# A nanobody against a bacterial HEAT repeat protein

The starting design is a nanobody that sits with CDR2 and CDR3 against a mostly helical face of a bacterial HEAT repeat domain-containing protein. All structures and binding changes here come from a computational assessment of predicted interfaces, not from measurement.

Target: MPFLFGKKKPVSENETFVALMQLARRDPDFREQISAILSMDDFHRKSALNSITDNMRMQNAPKDLVRAMESLADDAVAERALELIKNAK

Starting nanobody: QVQLVESGGGSVQAGGSLRLSCAASGQTSSIKYFGWFRQAPGKEREGVAALNTNTGLTYYADSVKGRFTVSLDNAKNTVYLQMNSLKPEDTALYYCAAARRYRGRALRPESYDYWGQGTQVTVSA

Computed backbone of the complex, before any changes:
Amino acid sequence: MPFLFGKKKPVSENETFVALMQLARRDPDFREQISAILSMDDFHRKSALNSITDNMRMQNAPKDLVRAMESLADDAVAERALELIKNAK
Amino acid sequence: QVQLVESGGGSVQAGGSLRLSCAASGQTSSIKYFGWFRQAPGKEREGVAALNTNTGLTYYADSVKGRFTVSLDNAKNTVYLQMNSLKPEDTALYYCAAARRYRGRALRPESYDYWGQGTQVTVSA
């Protein structure tokens, strides 16, 4: 079941997306991992995300986090995520 | 307050597989990261694989990506390292490690608070 916050928001204002970017800010290993994925072409990016989220489910990761990761398969979300990571302080 | 005991090491020919286990006991609910490290004779201890228990995210050294998989069985408090397509250069003493908080890089030994005694893996050509 998708994570719900009431009415739909633009991708950059989704609270699960914000939490994902905050994780990237504080965790350099995750930031490096996700930056590499977001720099791939669309086919390889989606393939890598499927593998990572499948493993996260097997490890009982929080469902909201898994859904935030899955949202990076969307080209617009991926582009915005990469911008935010590159511009993070 | 956390004890880690590795098992599953042994000898195998190149191309073979082994699964290492690390049984954790004590105050295990506070563990945020598990890591696997290895040390070959005359070399520095190096990070192999790590798992963030809160996010389920995993991290691997480039030399083992695609061949090794780290996983956690929460019910048994046991961390596994599945090692496939083993090479002679994988020969080392393998250590399990645990951290109560993230203090740096998951594949750096200085990030970890608790260590096992190690289990030997030997891969012959």

Numbering is sequential along each chain, with no antibody scheme, and mutations are always in the binder. In CDR2, L57 rests on target F30 and M56, T55 on target L65, and Y59 on target D29 and Q33. In CDR3, R105 forms salt bridges with target D29 and E32. Each candidate is made from and compared with the best design so far, the reference.

## CDR3 and the acidic patch

The first candidate carries Y102->K, replacing a tyrosine that lies against target P28. The resulting nanobody is predicted to bind far more tightly than the start. The lysine forms salt bridges with target D27 and D29, while binder Y33 gains a hydrogen bond to target D27 and binder R105 settles against target D29. Charge complementarity is the likely reason, and this becomes the reference.

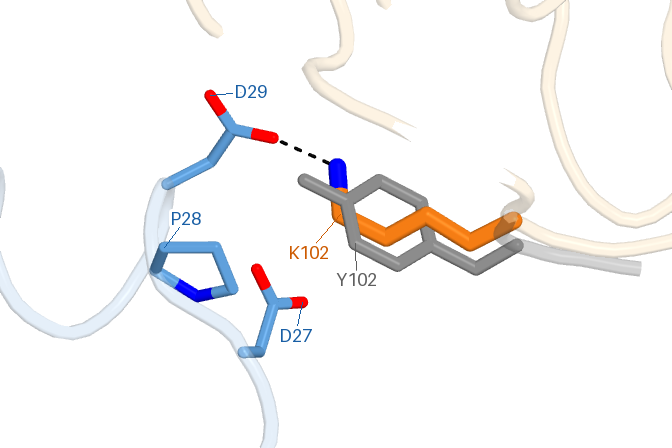
Y102->K near target D27, P28 and D29, with the old side chain gray, the new one orange and target residues blue. Throughout, dashed lines are the polar contacts of just the one model drawn; some don't hold up in repeat predictions, and the text doesn't count them.

## CDR2 and the hydrophobic patch

L57->I alters the leucine resting on target F30 and M56. In the model, it appears to compromise binding. Isoleucine keeps both partners, so the contacts do not explain the loss; perhaps branching nearer the backbone fits less well.

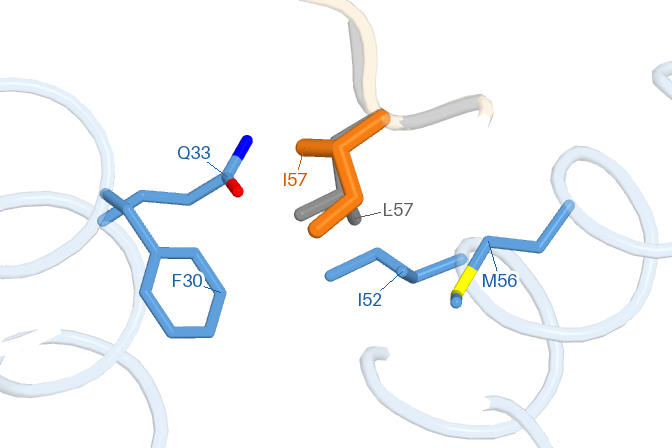
L57->I beside target F30, Q33, I52 and M56.

Next, L57->I comes with A106->K in CDR3, where the alanine makes a backbone hydrogen bond to target D29. I read the prediction as a large loss. I57 keeps the leucine's partners. K106 retains the backbone bond and bridges to target D27 and D29, but binder Y33 and K102 lose hold of D27. Since this fares worse than L57->I alone, the lysines may be competing in this setting.

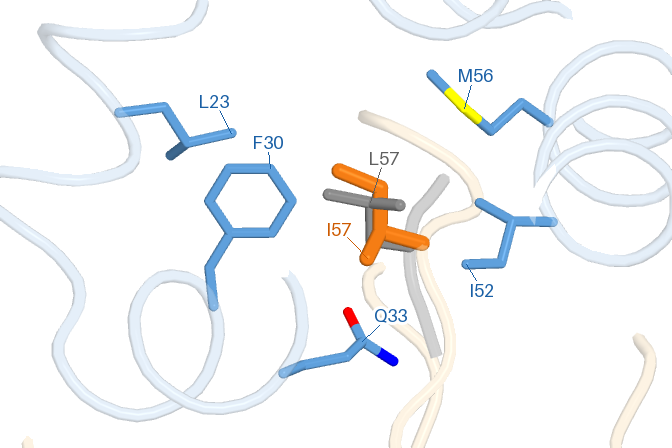
L57->I among target L23, F30, Q33, I52 and M56.

G56->W and L57->S change a glycine that grazes target N55, M56, Q59 and A61, along with the same leucine. The pair gives a looser predicted binder. The tryptophan spreads over target Q59, A61, P62 and L65, and nearby contacts rearrange, while the serine reaches target F30 but not M56. The added surface may not repay the lost leucine, though neither mutation is isolated.

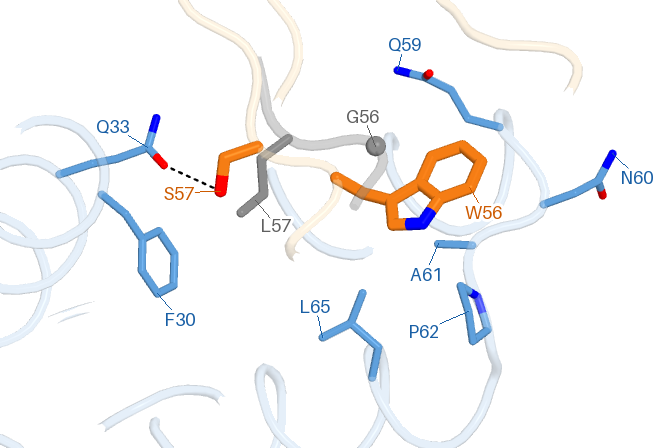
G56->W and L57->S with target F30, Q59, A61, P62 and L65.

## Around target D27 and Q59

T53->V changes a CDR2 residue with no steady target contact, and A106->K again replaces the alanine bonded to target D29. Computationally, the combination appears to weaken binding. V53 finds no partner, and K106 again bridges to target D27 and D29 as binder Y33 and K102 let go of D27. The new salt bridges may merely displace useful ones, although the valine could also contribute.

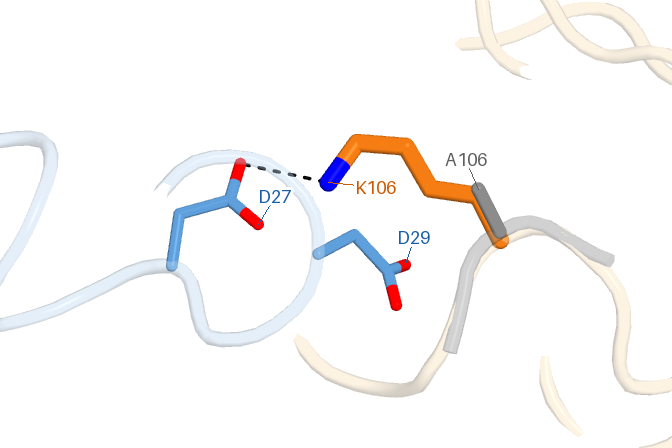
A106->K beside target D27 and D29.

N52->D and N54->D put acids in place of CDR2 asparagines that brush target D27 and P62, respectively. To my eye, the computed result is a non-event, and the reference stays. D54 remains peripheral, while D52 brings a like charge near target D27. Binder Y33 switches its hydrogen bond from target D27 to D29, and binder K102 loses its bridge to D29. These shifts may roughly cancel.

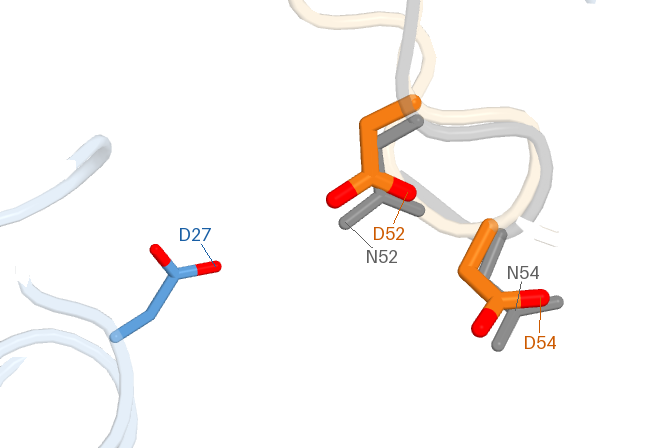
N52->D and N54->D, shown with target D27.

With L51->R, the residue under test is a CDR2 leucine leaning on target Q59. The candidate is predicted to bind far more loosely. Arginine still lies against that glutamine and adds hydrogen bonds to it, including to its backbone, but binder Y59 loses a contact with target F30. I suspect that accommodating the long, charged side chain disturbs the loop's hydrophobic packing.

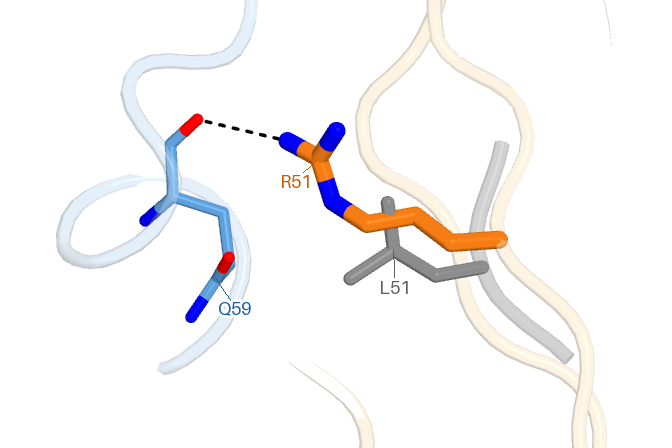
L51->R next to target Q59.

N52->D is now paired with A106->K, changing the asparagine near target D27 and the alanine bonded to target D29. By the calculation, this appears to boost binding, and both mutations are carried forward. K106 bridges to both target aspartates, again displacing binder Y33 and K102 from D27, while D52 sits close to that acid. The contacts alone do not explain the gain. Possibly D52 balances the positive charge gathered in CDR3.

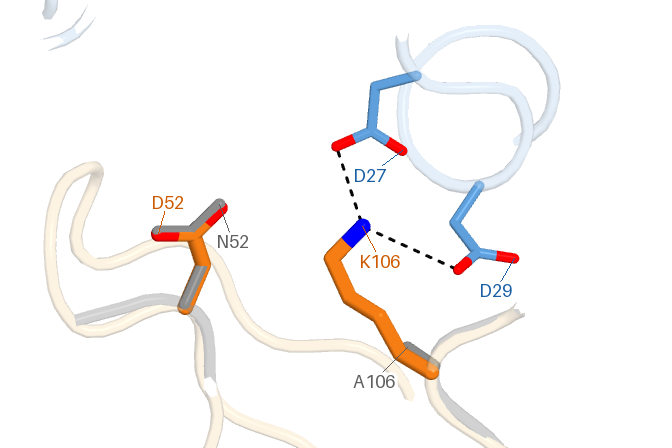
A106->K and N52->D with target D27 and D29.

L51->I changes the leucine on target Q59, and D52->N withdraws the acid near target D27. As I see it, the predicted loss is large. I51 still touches the glutamine, and N52 has no steady partner. This fits the idea that binder K106 needs D52, but the branched isoleucine could equally be responsible.

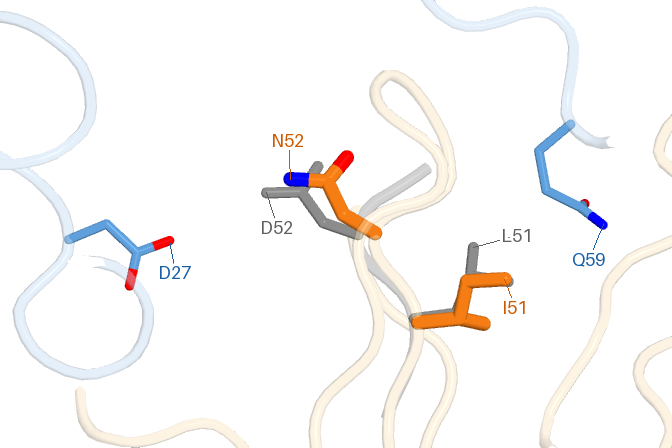
L51->I and D52->N with target D27 and Q59.

## Along CDR2

N54->D alters the residue brushing target P62, and T58->N the one with a backbone hydrogen bond to target Q33. Together they yield a tighter predicted binder, which becomes the reference. Both contacts persist, and binder L51 eases away from target Q59. Nothing in the contacts accounts for the improvement, and I cannot assign it to either mutation.

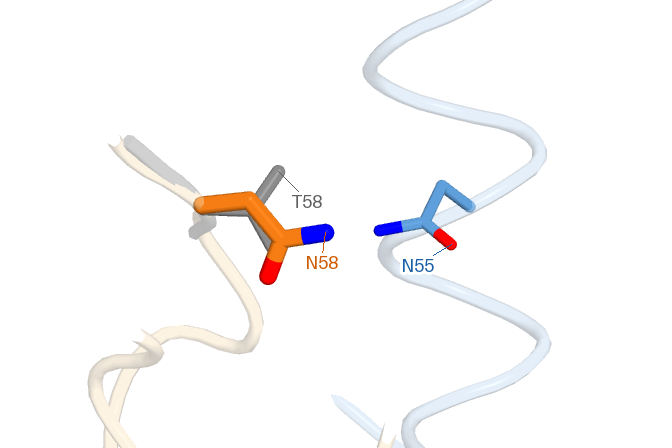
T58->N, shown with target N55.

L57->P and Y59->M replace the leucine on target F30 and M56 and the tyrosine on target D29, F30 and Q33. In the model, binding appears severely compromised. The nanobody cannot be placed reliably, so there are no new contacts to interpret. Proline removes a backbone NH and restricts the chain, which might distort this stretch just as it loses an aromatic ring.

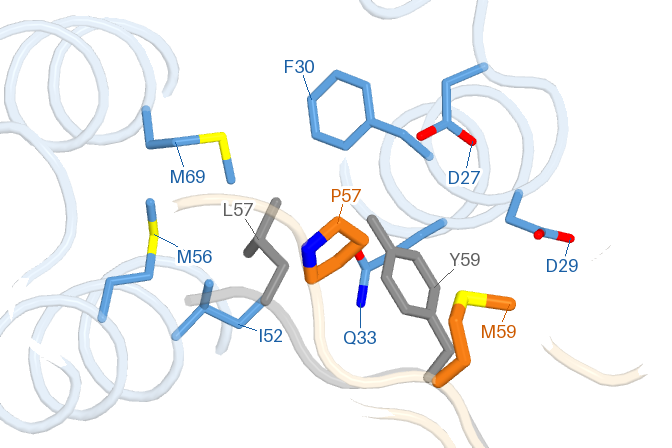
L57->P and Y59->M laid onto the reference pose, near target D29, F30, Q33 and M56.

T55->H and L57->Q change the threonine against target L65 and the leucine against target F30 and M56. I take the prediction as another large loss. No dependable binding arrangement emerges, but more polar side chains would plausibly suit this greasy surface poorly.

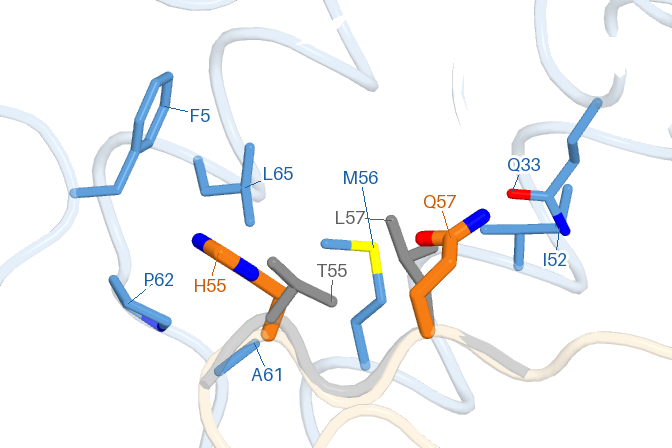
L57->Q and T55->H laid onto the reference pose, near target I52, M56, P62 and L65.

L57->R puts a charge at that same hydrophobic contact, while N58->T restores the threonine at the backbone bond to target Q33. The resulting binder is expected to be far looser, and its position is again uncertain. Burying arginine is the likelier cost, since earlier references accommodate T58, though the effects are not separated.

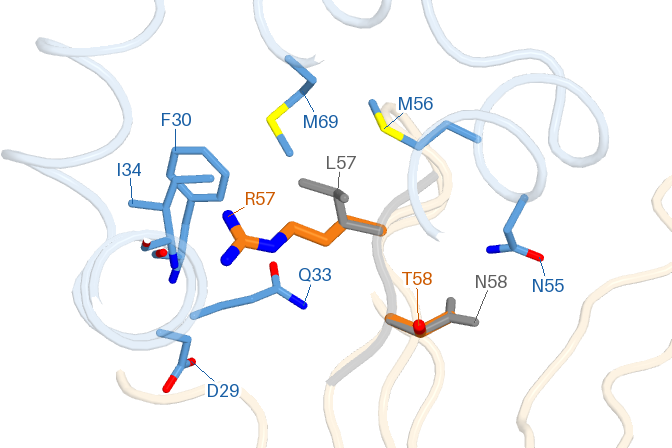
L57->R and N58->T laid onto the reference pose, near target F30, Q33, N55 and M56.

## The CDR3 charges and the CDR2 flanks

K106->A removes the side chain bridging to target D27 and D29. By the calculation, this appears to weaken binding. Alanine keeps only the backbone bond to D29. This single mutation shows the lysine helping in the present background, probably through its salt bridges, even though the earlier candidates that have it without binder D52 lose ground.

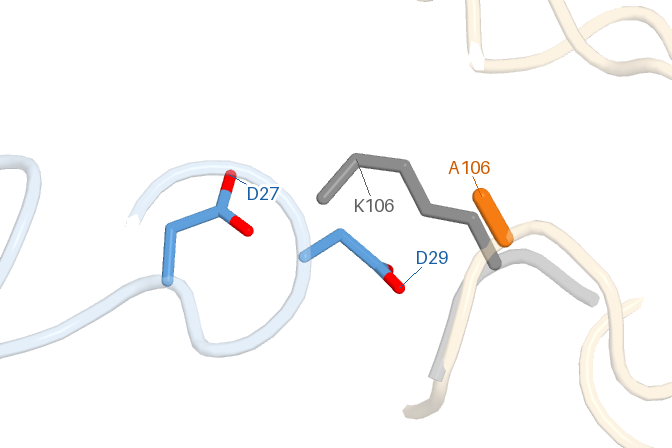
K106->A beside target D27 and D29.

R105->N shortens the arginine that lies on target P28 and D29 and bridges to D29 and E32. My reading is a large loss in predicted binding. Asparagine manages only a hydrogen bond to target D29, presumably lacking both the charge and the reach for the rest.

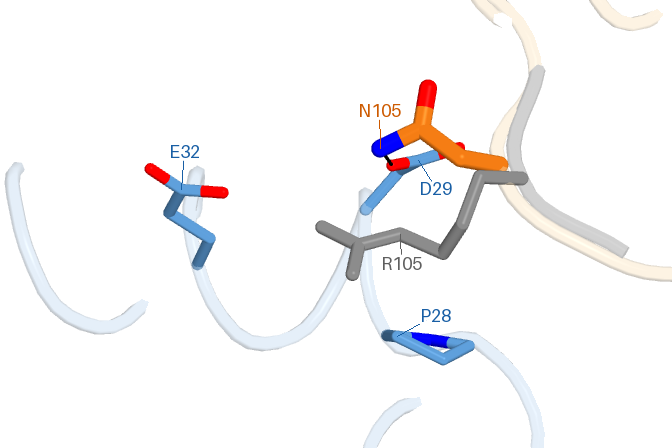
R105->N with target P28, D29 and E32.

G56->W enlarges the glycine skimming target N55, M56, Q59 and A61, and Y59->F takes the hydroxyl from the ring on target D29, F30 and Q33. This candidate is modelled as a far looser binder. F59 keeps those partners and W56 covers target Q59, A61 and P62, but binder T55 leaves target L65. The indole may crowd the loop, although the missing hydroxyl could matter too.

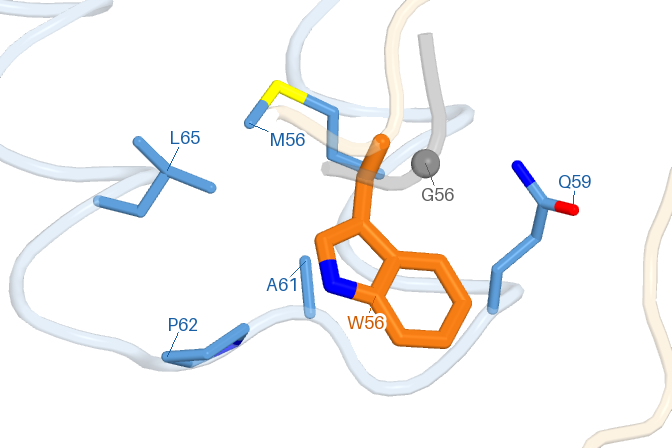
G56->W among target M56, Q59, A61, P62 and L65.

L51->N replaces a leucine now only grazing target Q59, and Y59->I the tyrosine on target D29, F30 and Q33. Computationally, the pair appears neutral, so it is not kept. I59 retains only target D29, while target Q59 gains a hydrogen bond from binder N51, a backbone bond with binder D52 and packing from framework L72. Gains on one flank may offset losses on the other.

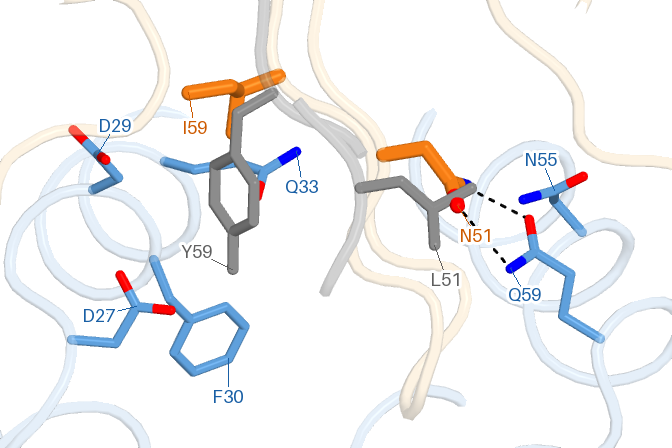
Y59->I and L51->N with target D29, F30, Q33 and Q59.

R105->M puts a long, neutral side chain where arginine touches target P28, D29 and E32. I see a predicted loss for binding. Methionine preserves the packing on target P28 and D29 but forms no salt bridges. The penalty is smaller than with asparagine, suggesting that both packing and charge count.

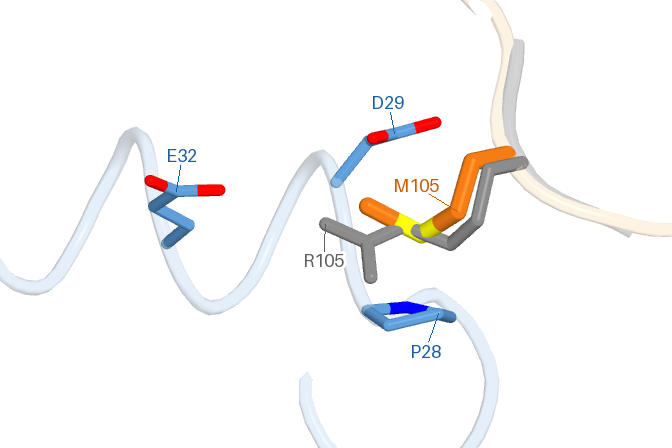
R105->M with target P28, D29 and E32.

## The whole interface

The best design carries N52->D, N54->D, T58->N, Y102->K and A106->K. It is predicted to bind far better than the start, with a confidently modelled interface.

Final nanobody: QVQLVESGGGSVQAGGSLRLSCAASGQTSSIKYFGWFRQAPGKEREGVAALDTDTGLNYYADSVKGRFTVSLDNAKNTVYLQMNSLKPEDTALYYCAAARRKRGRKLRPESYDYWGQGTQVTVSA

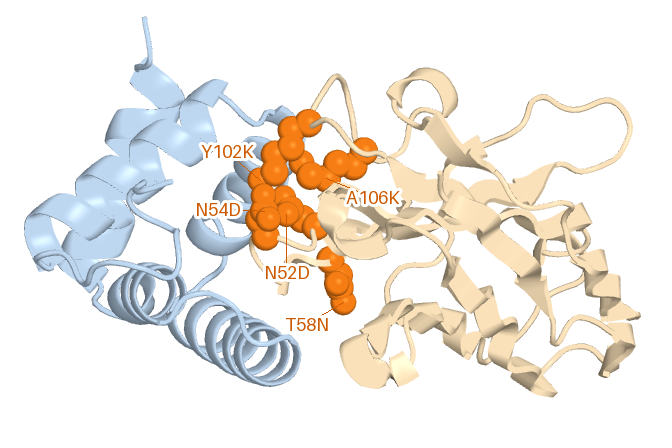
The final complex, with the target pale blue, the binder pale orange and side chains that differ from the start as orange spheres.

The predictions favor a positive CDR3 facing target D27, D29 and E32. Arginine at binder position 105 supplies both packing and salt bridges. Lysine at 102 brings a large gain when introduced, although it is not among the final design's main contacts. Lysine at 106 helps with binder D52 present, so these are best kept together.

In CDR2, they favor leucine at 57 against target F30 and M56, flanked by threonine at 55 on target L65 and a backbone bond from 58 to target Q33. Binder D54 and N58 are favored as a pair. Tyrosine suits 59, though isoleucine is tolerated alongside binder N51. They disfavor arginine at 51, the neutral replacements tried at 105, and every candidate that replaces L57 or puts tryptophan at 56, although most of those last candidates also carry another mutation.